Changing a minibinder for a Salvia methyltransferase

The target is gibberellin A4 carboxyl methyltransferase from Salvia, possibly just one domain of it.

Target sequence: MEMFLRCRAEEIAAGGLILITMAVVLDTHNQHRVAVLLTFIESILVDMVKEGVLSQERVDSFNIPVVLPRIEDIRRLVEKNGCFEIVKMEMVEAESATDGETETAVMHLRAGLEGTLTNHFGNEIVEQVFVRAMQHQQKLHFSRTNTSTTAVFAVLKRN

Starting binder sequence: MKLKFYISFGFSPFIVAYDGDDSEIYENIDDFVYYNEDDEEIELTDLMAEDARKQIRKAYKRYKN

Predicted starting complex, target first:
């Protein structure tokens, strides 16, 4: 997010807009659905280590590059950047295309992670990761009743 | 370039209107090119692209309200 705002501030003319919908965590006991999906992929990597397909060191050196912010964190980043006015910022419940559709959830996870995983592990390992993800997709159903789908909708205007 | 669309890691599209002209969001939505947060062009499946277009329309509607 911080780098994203910095790059866009150099490109966007005064009066230009950014419309953001982004998963956020609340101060609640429920885990966010995005975090559940990331934990699922981490569990697959751990299983691959146990089976001898990957070394523990390769998995330990990889960090999934997603940290779910609070809405206050997004506000602070935008204000720290200083190049955008917050025209709107509100909490929304993201409509989940993944509600009851675990195959679609795995496909979205692949689209978001495949590049990062390939850069670290190579194509052959990543193909195995997503084959295993599809085989074990049923694990996603029993976690979703206790998950949050909260997002922020923000409209930023270039000063 | 007037509009650019990013797929965030939360699987939601970001909409960038570089000159503040948002009129093309409805008119060109089927021709959009998508980028990841590293500014790399990405290919979406038909299912994923339709989901992204649905989310873009919803975000635009929220903006206009």
């Amino acid at each position: 997010m911080e780098m994203f705002l910095r790059c866009r501030a150099e490109e966007i003319a005064a009066g230009g807009l950014i419309l953001i919908t982004m998963a956020v965590v609340l101060d609640t006991h429920n885990q966010h659905r995005v975090a559940v999906l990331l934990t699922f992929i981490e569990s697959i990597l751990v299983d691959m280590v146990k089976e001898g397909v990957l070394s523990q060191e390769r998995v330990d050196s990889f960090n999934i590059p997603v940290v779910l912010p609070r809405i206050e964190d997004i506000r602070r980043l935008v204000e720290k950047n200083g190049c955008f006015e917050i025209v709107k910022m509100e909490m929304v419940e993201a409509e989940s295309a993944t509600d009851g559709e675990t195959e679609t959830a795995v496909m979205h996870l692949r689209a978001g992670l495949e590049g990062t995983l390939t850069n670290h592990f190579g194509n052959e390992i990543v193909e195995q990761v997503f084959v295993r993800a599809m085989q074990h997709q049923q694990k996603l159903h029993f976690s979703r009743t206790n998950t949050s789908t909260t997002a922020v909708f923000a409209v930023l205007k270039r000063n | 370039m007037k509009l650019k669309f990013y797929i965030s890691f939360g699987f939601s599209p970001f909409i960038v209107a570089y000159d503040g002209d948002d009129s093309e969001i409805y008119e060109n939505i089927d021709d959009f090119v998508y980028y990841n947060e590293d500014d790399e062009e990405i290919e979406l499946t038909d299912l994923m692209a339709e989901d992204a277009r649905k989310q873009i329309r919803k975000a635009y509607k929220r903006y206009k309200n």

Every structure here is a prediction, and every outcome is computed from those structures rather than measured.

What happens when p.Met48Gln puts a polar amide in the binder's helix? Predicted binding is weaker. Methionine rests against the target's Ala111, whereas glutamine only grazes Ala111 and Met107, and the binder shifts. This nonpolar patch probably suits methionine better.

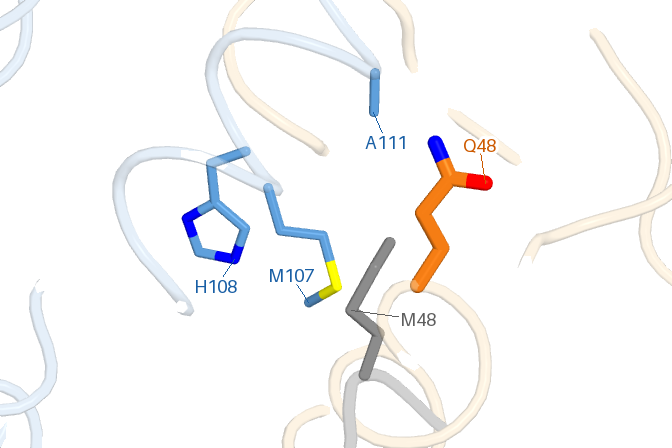
The change p.Met48Gln beside target Met107, His108 and Ala111, with the old side chain gray, the new one orange and target residues blue. In every panel, a dashed line is a polar contact in that particular model; the text counts only contacts that most of the models share.

How does p.Thr45Ser, which removes a methyl group from a binder loop, compare with the starting design? It ranks worse. Threonine's faint contact with target Met107 disappears, and binder Phe14 and Ile15 lose hydrophobic contacts. The effect may be largely indirect.

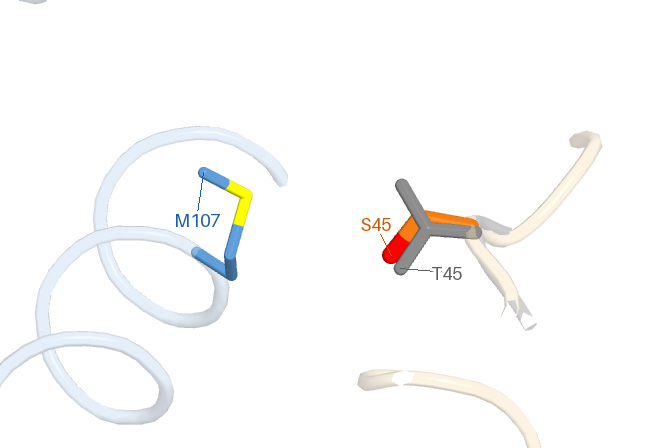
The change p.Thr45Ser near target Met107.

What does an aromatic ring do in the binder's helix, with p.Arg62Tyr? Computed binding drops sharply. Arginine lies against target Val92 and Phe153 and makes a backbone hydrogen bond to Lys88. The mutant cannot be placed on the target with confidence, so the cause is uncertain.

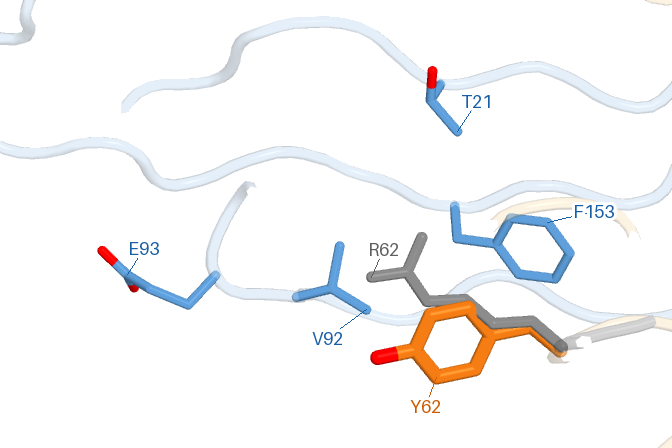
The change p.Arg62Tyr with target Thr21, Val92, Glu93 and Phe153.

And tyrosine one turn earlier, p.Lys58Tyr? This mutant is inferior by the score. Lysine forms a salt bridge with target Glu95, while tyrosine finds no lasting partner and the binder moves. Losing the charge pair is a plausible cause.

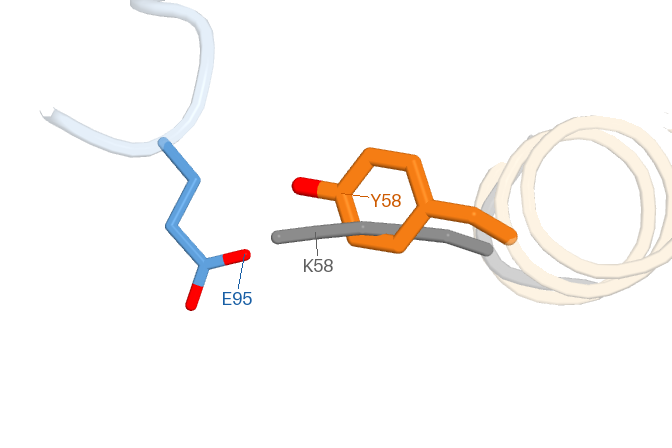
The change p.Lys58Tyr near target Glu95.

What comes of p.Ser12Phe, in the binder's second strand? Predicted binding is stronger, and this becomes the best design so far. Serine touches target Thr21, but phenylalanine nestles among Val66, Leu109, Gly112 and Leu113, probably gaining by burying its ring. The binder also settles differently. Its second strand originally pairs with the target strand carrying Leu17 and Leu19; now its first strand does.

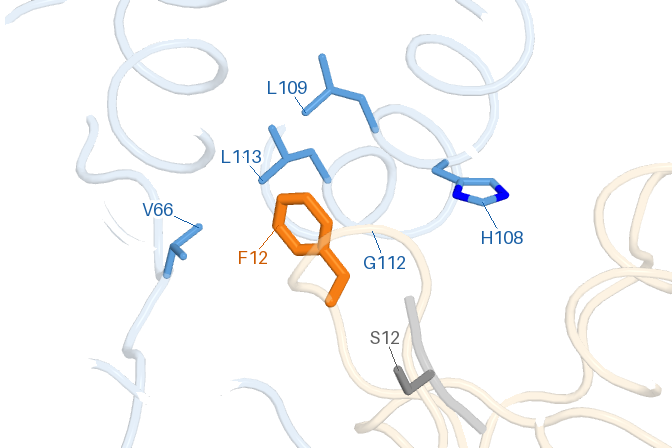
The change p.Ser12Phe with target Val66, His108, Leu109, Gly112 and Leu113, the old binder overlaid on the new pose.

With Phe12 in place, how does p.Phe11Met fare in the adjoining binder loop? Computed binding goes down. The ring spans target Ala23, Asn30, Arg33, Val34, Leu37 and Leu68. Methionine keeps Val34 and Leu37 but otherwise turns to Val66 and Leu113. A broad, rigid ring seems to fill this site better than a flexible chain.

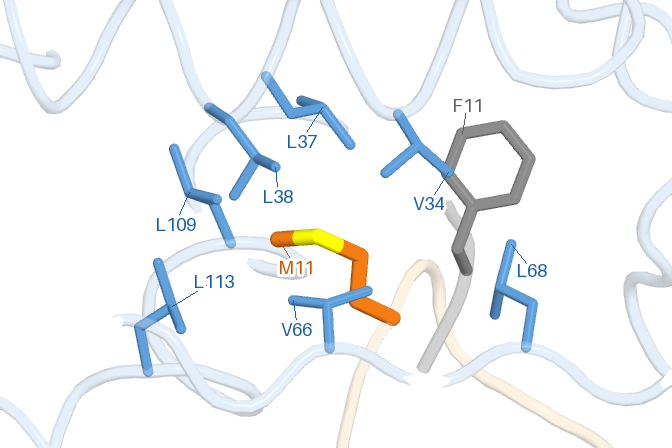
The change p.Phe11Met among target Val34, Leu37, Leu38, Val66, Leu68, Leu109 and Leu113.

What about a smaller ring in the binder's first strand, p.Tyr6His? The ranking hardly moves, and Tyr6 stays. Histidine gives up target Met1 but still touches Phe4, Ile20 and Met22 and keeps the backbone hydrogen bonds to Leu19 and Thr21. Those shared contacts appear sufficient.

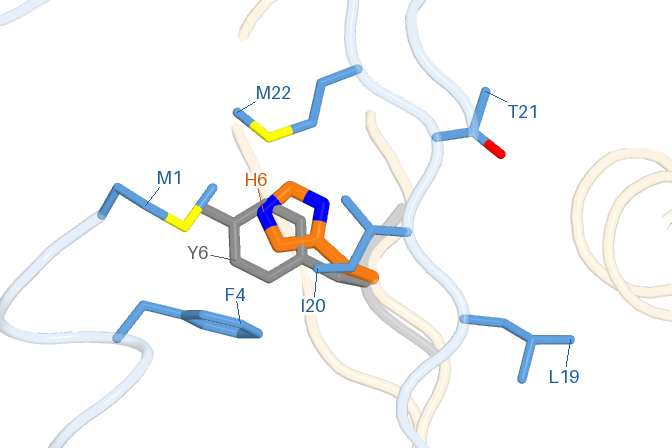
The change p.Tyr6His with target Met1, Phe4, Leu19, Ile20, Thr21 and Met22.

What follows when p.Phe12Gly removes that binder side chain entirely? The mutant ranks worse. Glycine has no stable contact with the target, and the binder shifts so that its Phe11 takes over target Val66, Gly112 and Leu113. One ring apparently cannot do the work of both.

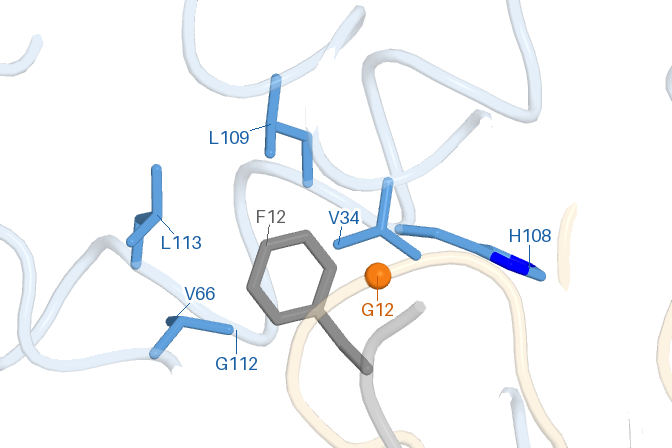
The change p.Phe12Gly with target Val34, Val66, His108, Leu109, Gly112 and Leu113.

How does p.Lys4Arg, one positive residue for another in the binder's first strand, turn out? Computed binding goes up, making this the best design so far. Both residues form a salt bridge with target Glu11 and backbone bonds to Leu17 and Leu19. Arginine trades contact with Ile18 for closer packing against Glu11, and binder Lys2 gains contacts with Glu11 and Ile12. These may outweigh the nearby positive charge of target Arg8.

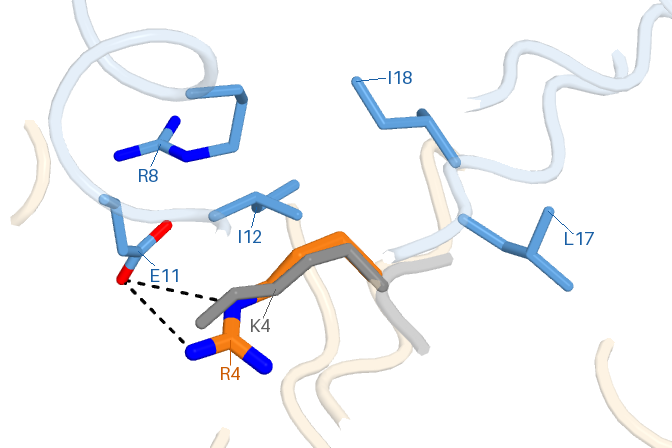
The change p.Lys4Arg with target Arg8, Glu11, Ile12, Leu17 and Ile18.

Now that the binder carries Phe12 and Arg4, what does the uncharged p.Arg4Ile do? Predicted binding is about the same, so arginine is kept. Isoleucine loses the salt bridge but lies against target Phe4, Arg8, Ile12 and Ile18 with the backbone bonds intact. Hydrophobic contact, with no repulsion from Arg8, seems to compensate.

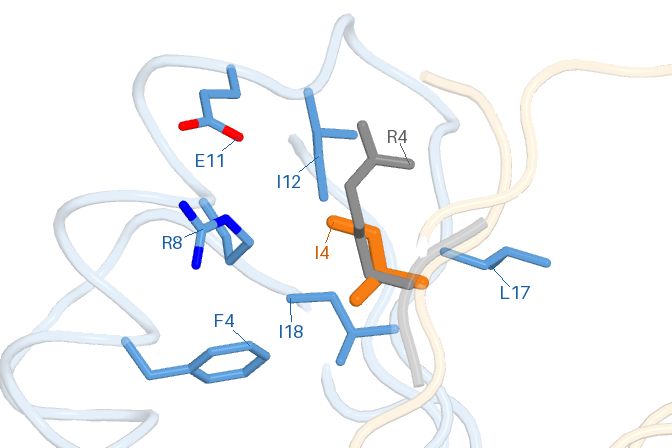
The change p.Arg4Ile with target Phe4, Arg8, Glu11, Ile12, Leu17 and Ile18.

What is the effect of p.Phe14Ile in the binder's second strand? The score shows little difference, and Phe14 remains. The ring covers target Ala111 and Gly112, while isoleucine only brushes Ala111. Binder Phe9 picks up contact with Ala111, which may offset the loss.

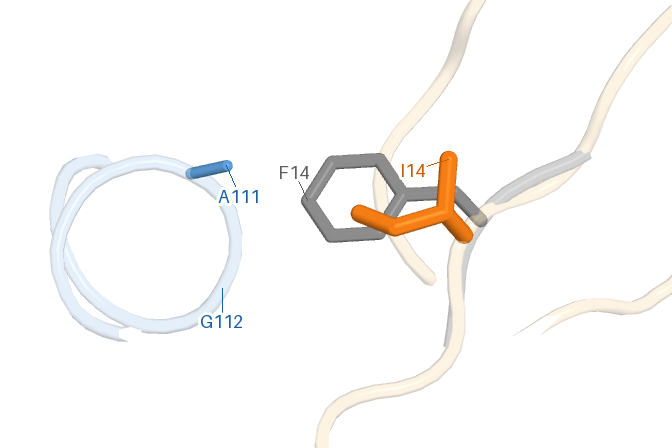
The change p.Phe14Ile beside target Ala111 and Gly112.

Back in the binder's helix, how does p.Asp51Gly compare? Predicted binding weakens. Aspartate touches target Ala97 and glycine loses that contact, while binder Gly10 loses its hydrogen bond to target His108. Glycine also tends to loosen helices, which could contribute.

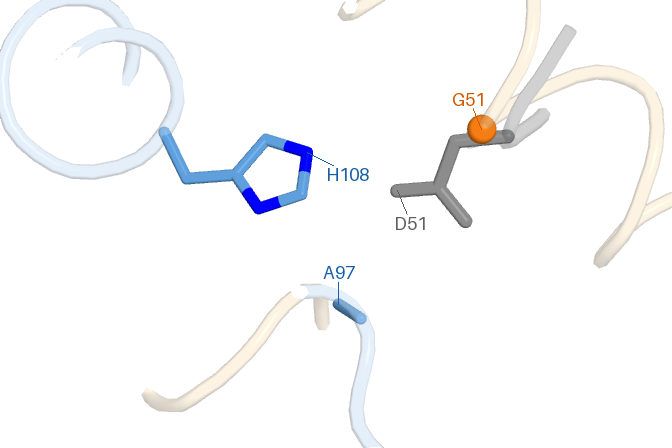
The change p.Asp51Gly near target Ala97 and His108.

What if p.Phe12Ser restores the binder's original serine, with Arg4 present? The mutant ranks far worse. Serine leaves the hydrophobic site around target Leu109 and Leu113 and just skims Thr21. The binder moves, and its Lys2 lets go of target Glu11, Ile12 and Leu17. Together with the glycine mutant, this suggests that the ring anchors the whole arrangement.

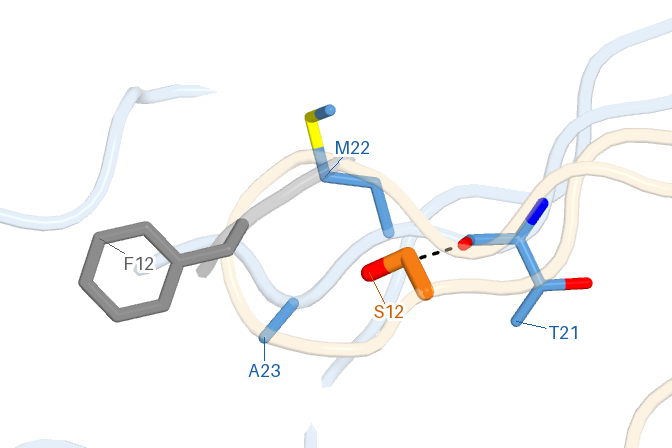
The change p.Phe12Ser with target Thr21, Met22 and Ala23, the old binder overlaid on the new pose.

What does swapping isomers in the binder's helix, p.Ile56Leu, do? Computed binding falls steeply. Neither residue makes lasting contact with the target, so direct contacts do not explain it. Binder Lys2 and Phe11 both lose contacts, perhaps because the binder's own packing is altered.

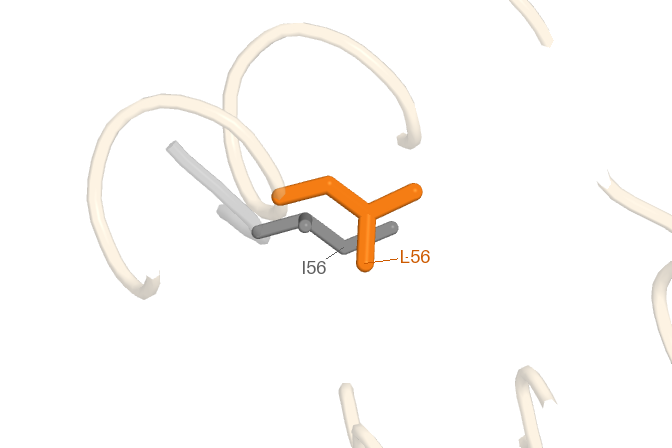
The change p.Ile56Leu, with no target residue near enough to draw.

How does a larger side chain fare in the binder's second strand, with p.Ile15Phe? It ranks about level, and Ile15 is retained. Both residues touch target Phe4, and the ring also reaches Arg8. There seems to be room here, but little reward for filling it.

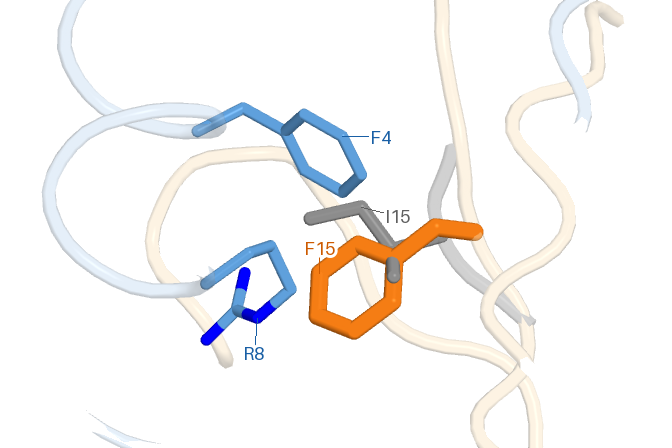
The change p.Ile15Phe beside target Phe4 and Arg8.

And p.Leu3Gln, a polar residue in the binder's first strand? It is inferior by the score. Leucine sits against target Leu17, which glutamine scarcely reaches, and binder Lys2 loses its backbone bond to that residue. The leucine pair probably holds this end of the strand in place.

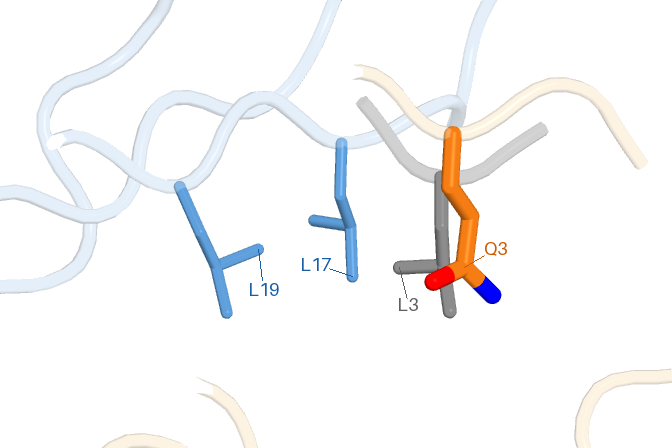
The change p.Leu3Gln with target Leu17 and Leu19.

Next door in the binder, what does p.Lys2Arg bring? Predicted binding is essentially unchanged, so Lys2 stays. Arginine loses contact with target Ile12 but preserves the hydrogen bonds to the backbones of Glu11 and Leu17, which may matter more.

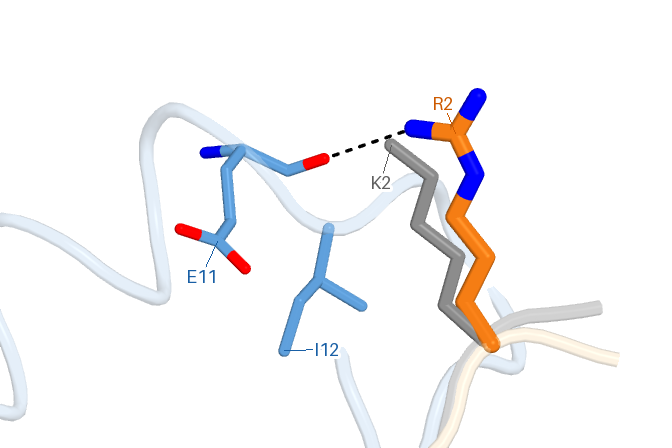
The change p.Lys2Arg with target Glu11 and Ile12.

What happens when p.Tyr63Leu replaces a ring near the end of the binder's helix? Computed binding goes down. Leucine touches the same target residues, Leu17, Leu19 and Val155, so the partners alone give no explanation. It may cover them less fully, and binder Lys2, Gly10 and Phe11 also lose contacts.

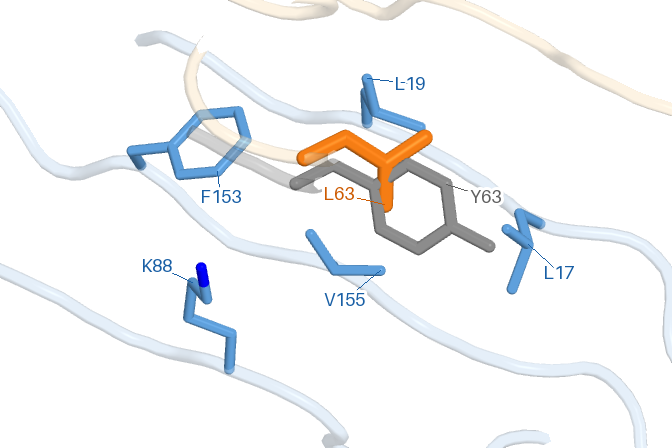
The change p.Tyr63Leu with target Leu17, Leu19, Lys88, Phe153 and Val155.

How does a short side chain do beside it, with p.Arg62Ala? The ranking is much the same, and Arg62 is kept. Alanine loses target Val92 and Glu93 but still touches Phe153 and makes the backbone bond to Lys88. Arginine thus looks dispensable, and the earlier result with tyrosine may reflect an ill-fitting ring, though that mutant was made in the starting design.

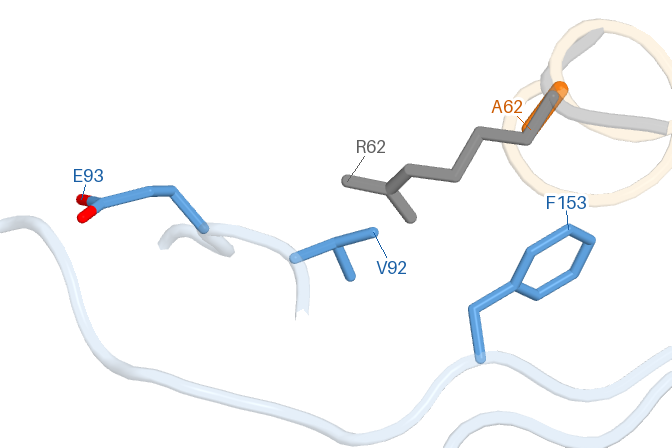
The change p.Arg62Ala with target Val92, Glu93 and Phe153.

The best design overall carries p.Ser12Phe and p.Lys4Arg. It ranks far better than the starting design, and its interface is predicted with confidence.

Final binder sequence: MKLRFYISFGFFPFIVAYDGDDSEIYENIDDFVYYNEDDEEIELTDLMAEDARKQIRKAYKRYKN

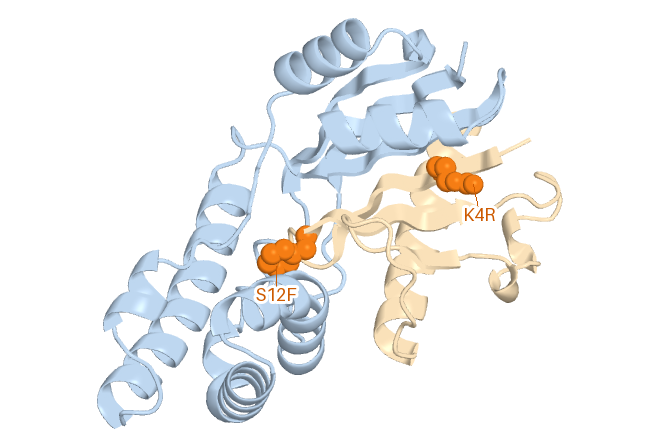
The whole final complex, with the target pale blue, the binder pale orange and the changed side chains, Arg4 and Phe12, as orange spheres.

For this target, the predictions favor a binder whose first strand pairs with target Leu17, Leu19 and Thr21, followed by neighboring aromatic anchors. Binder Phe11 fills the site around target Val34 and Leu37, and binder Phe12 the site around Val66, Leu109 and Leu113. Along the binder's strand, they favor hydrophobic leucine at position 3, arginine or isoleucine at 4, and tyrosine or histidine at 6. In its helix, they favor Tyr63 over the target's Leu17, Leu19 and Val155, along with Asp51 and Ile56. Binder positions 2, 14 and 15 tolerate the similar residues tried, and 62 accepts alanine.

The predictions argue against small residues at binder position 12, methionine at 11, glutamine at 3, glycine at 51, and leucine at 56 or 63. Judging from the starting design alone, they also disfavor serine at 45, glutamine at 48 and tyrosine at 58 or 62.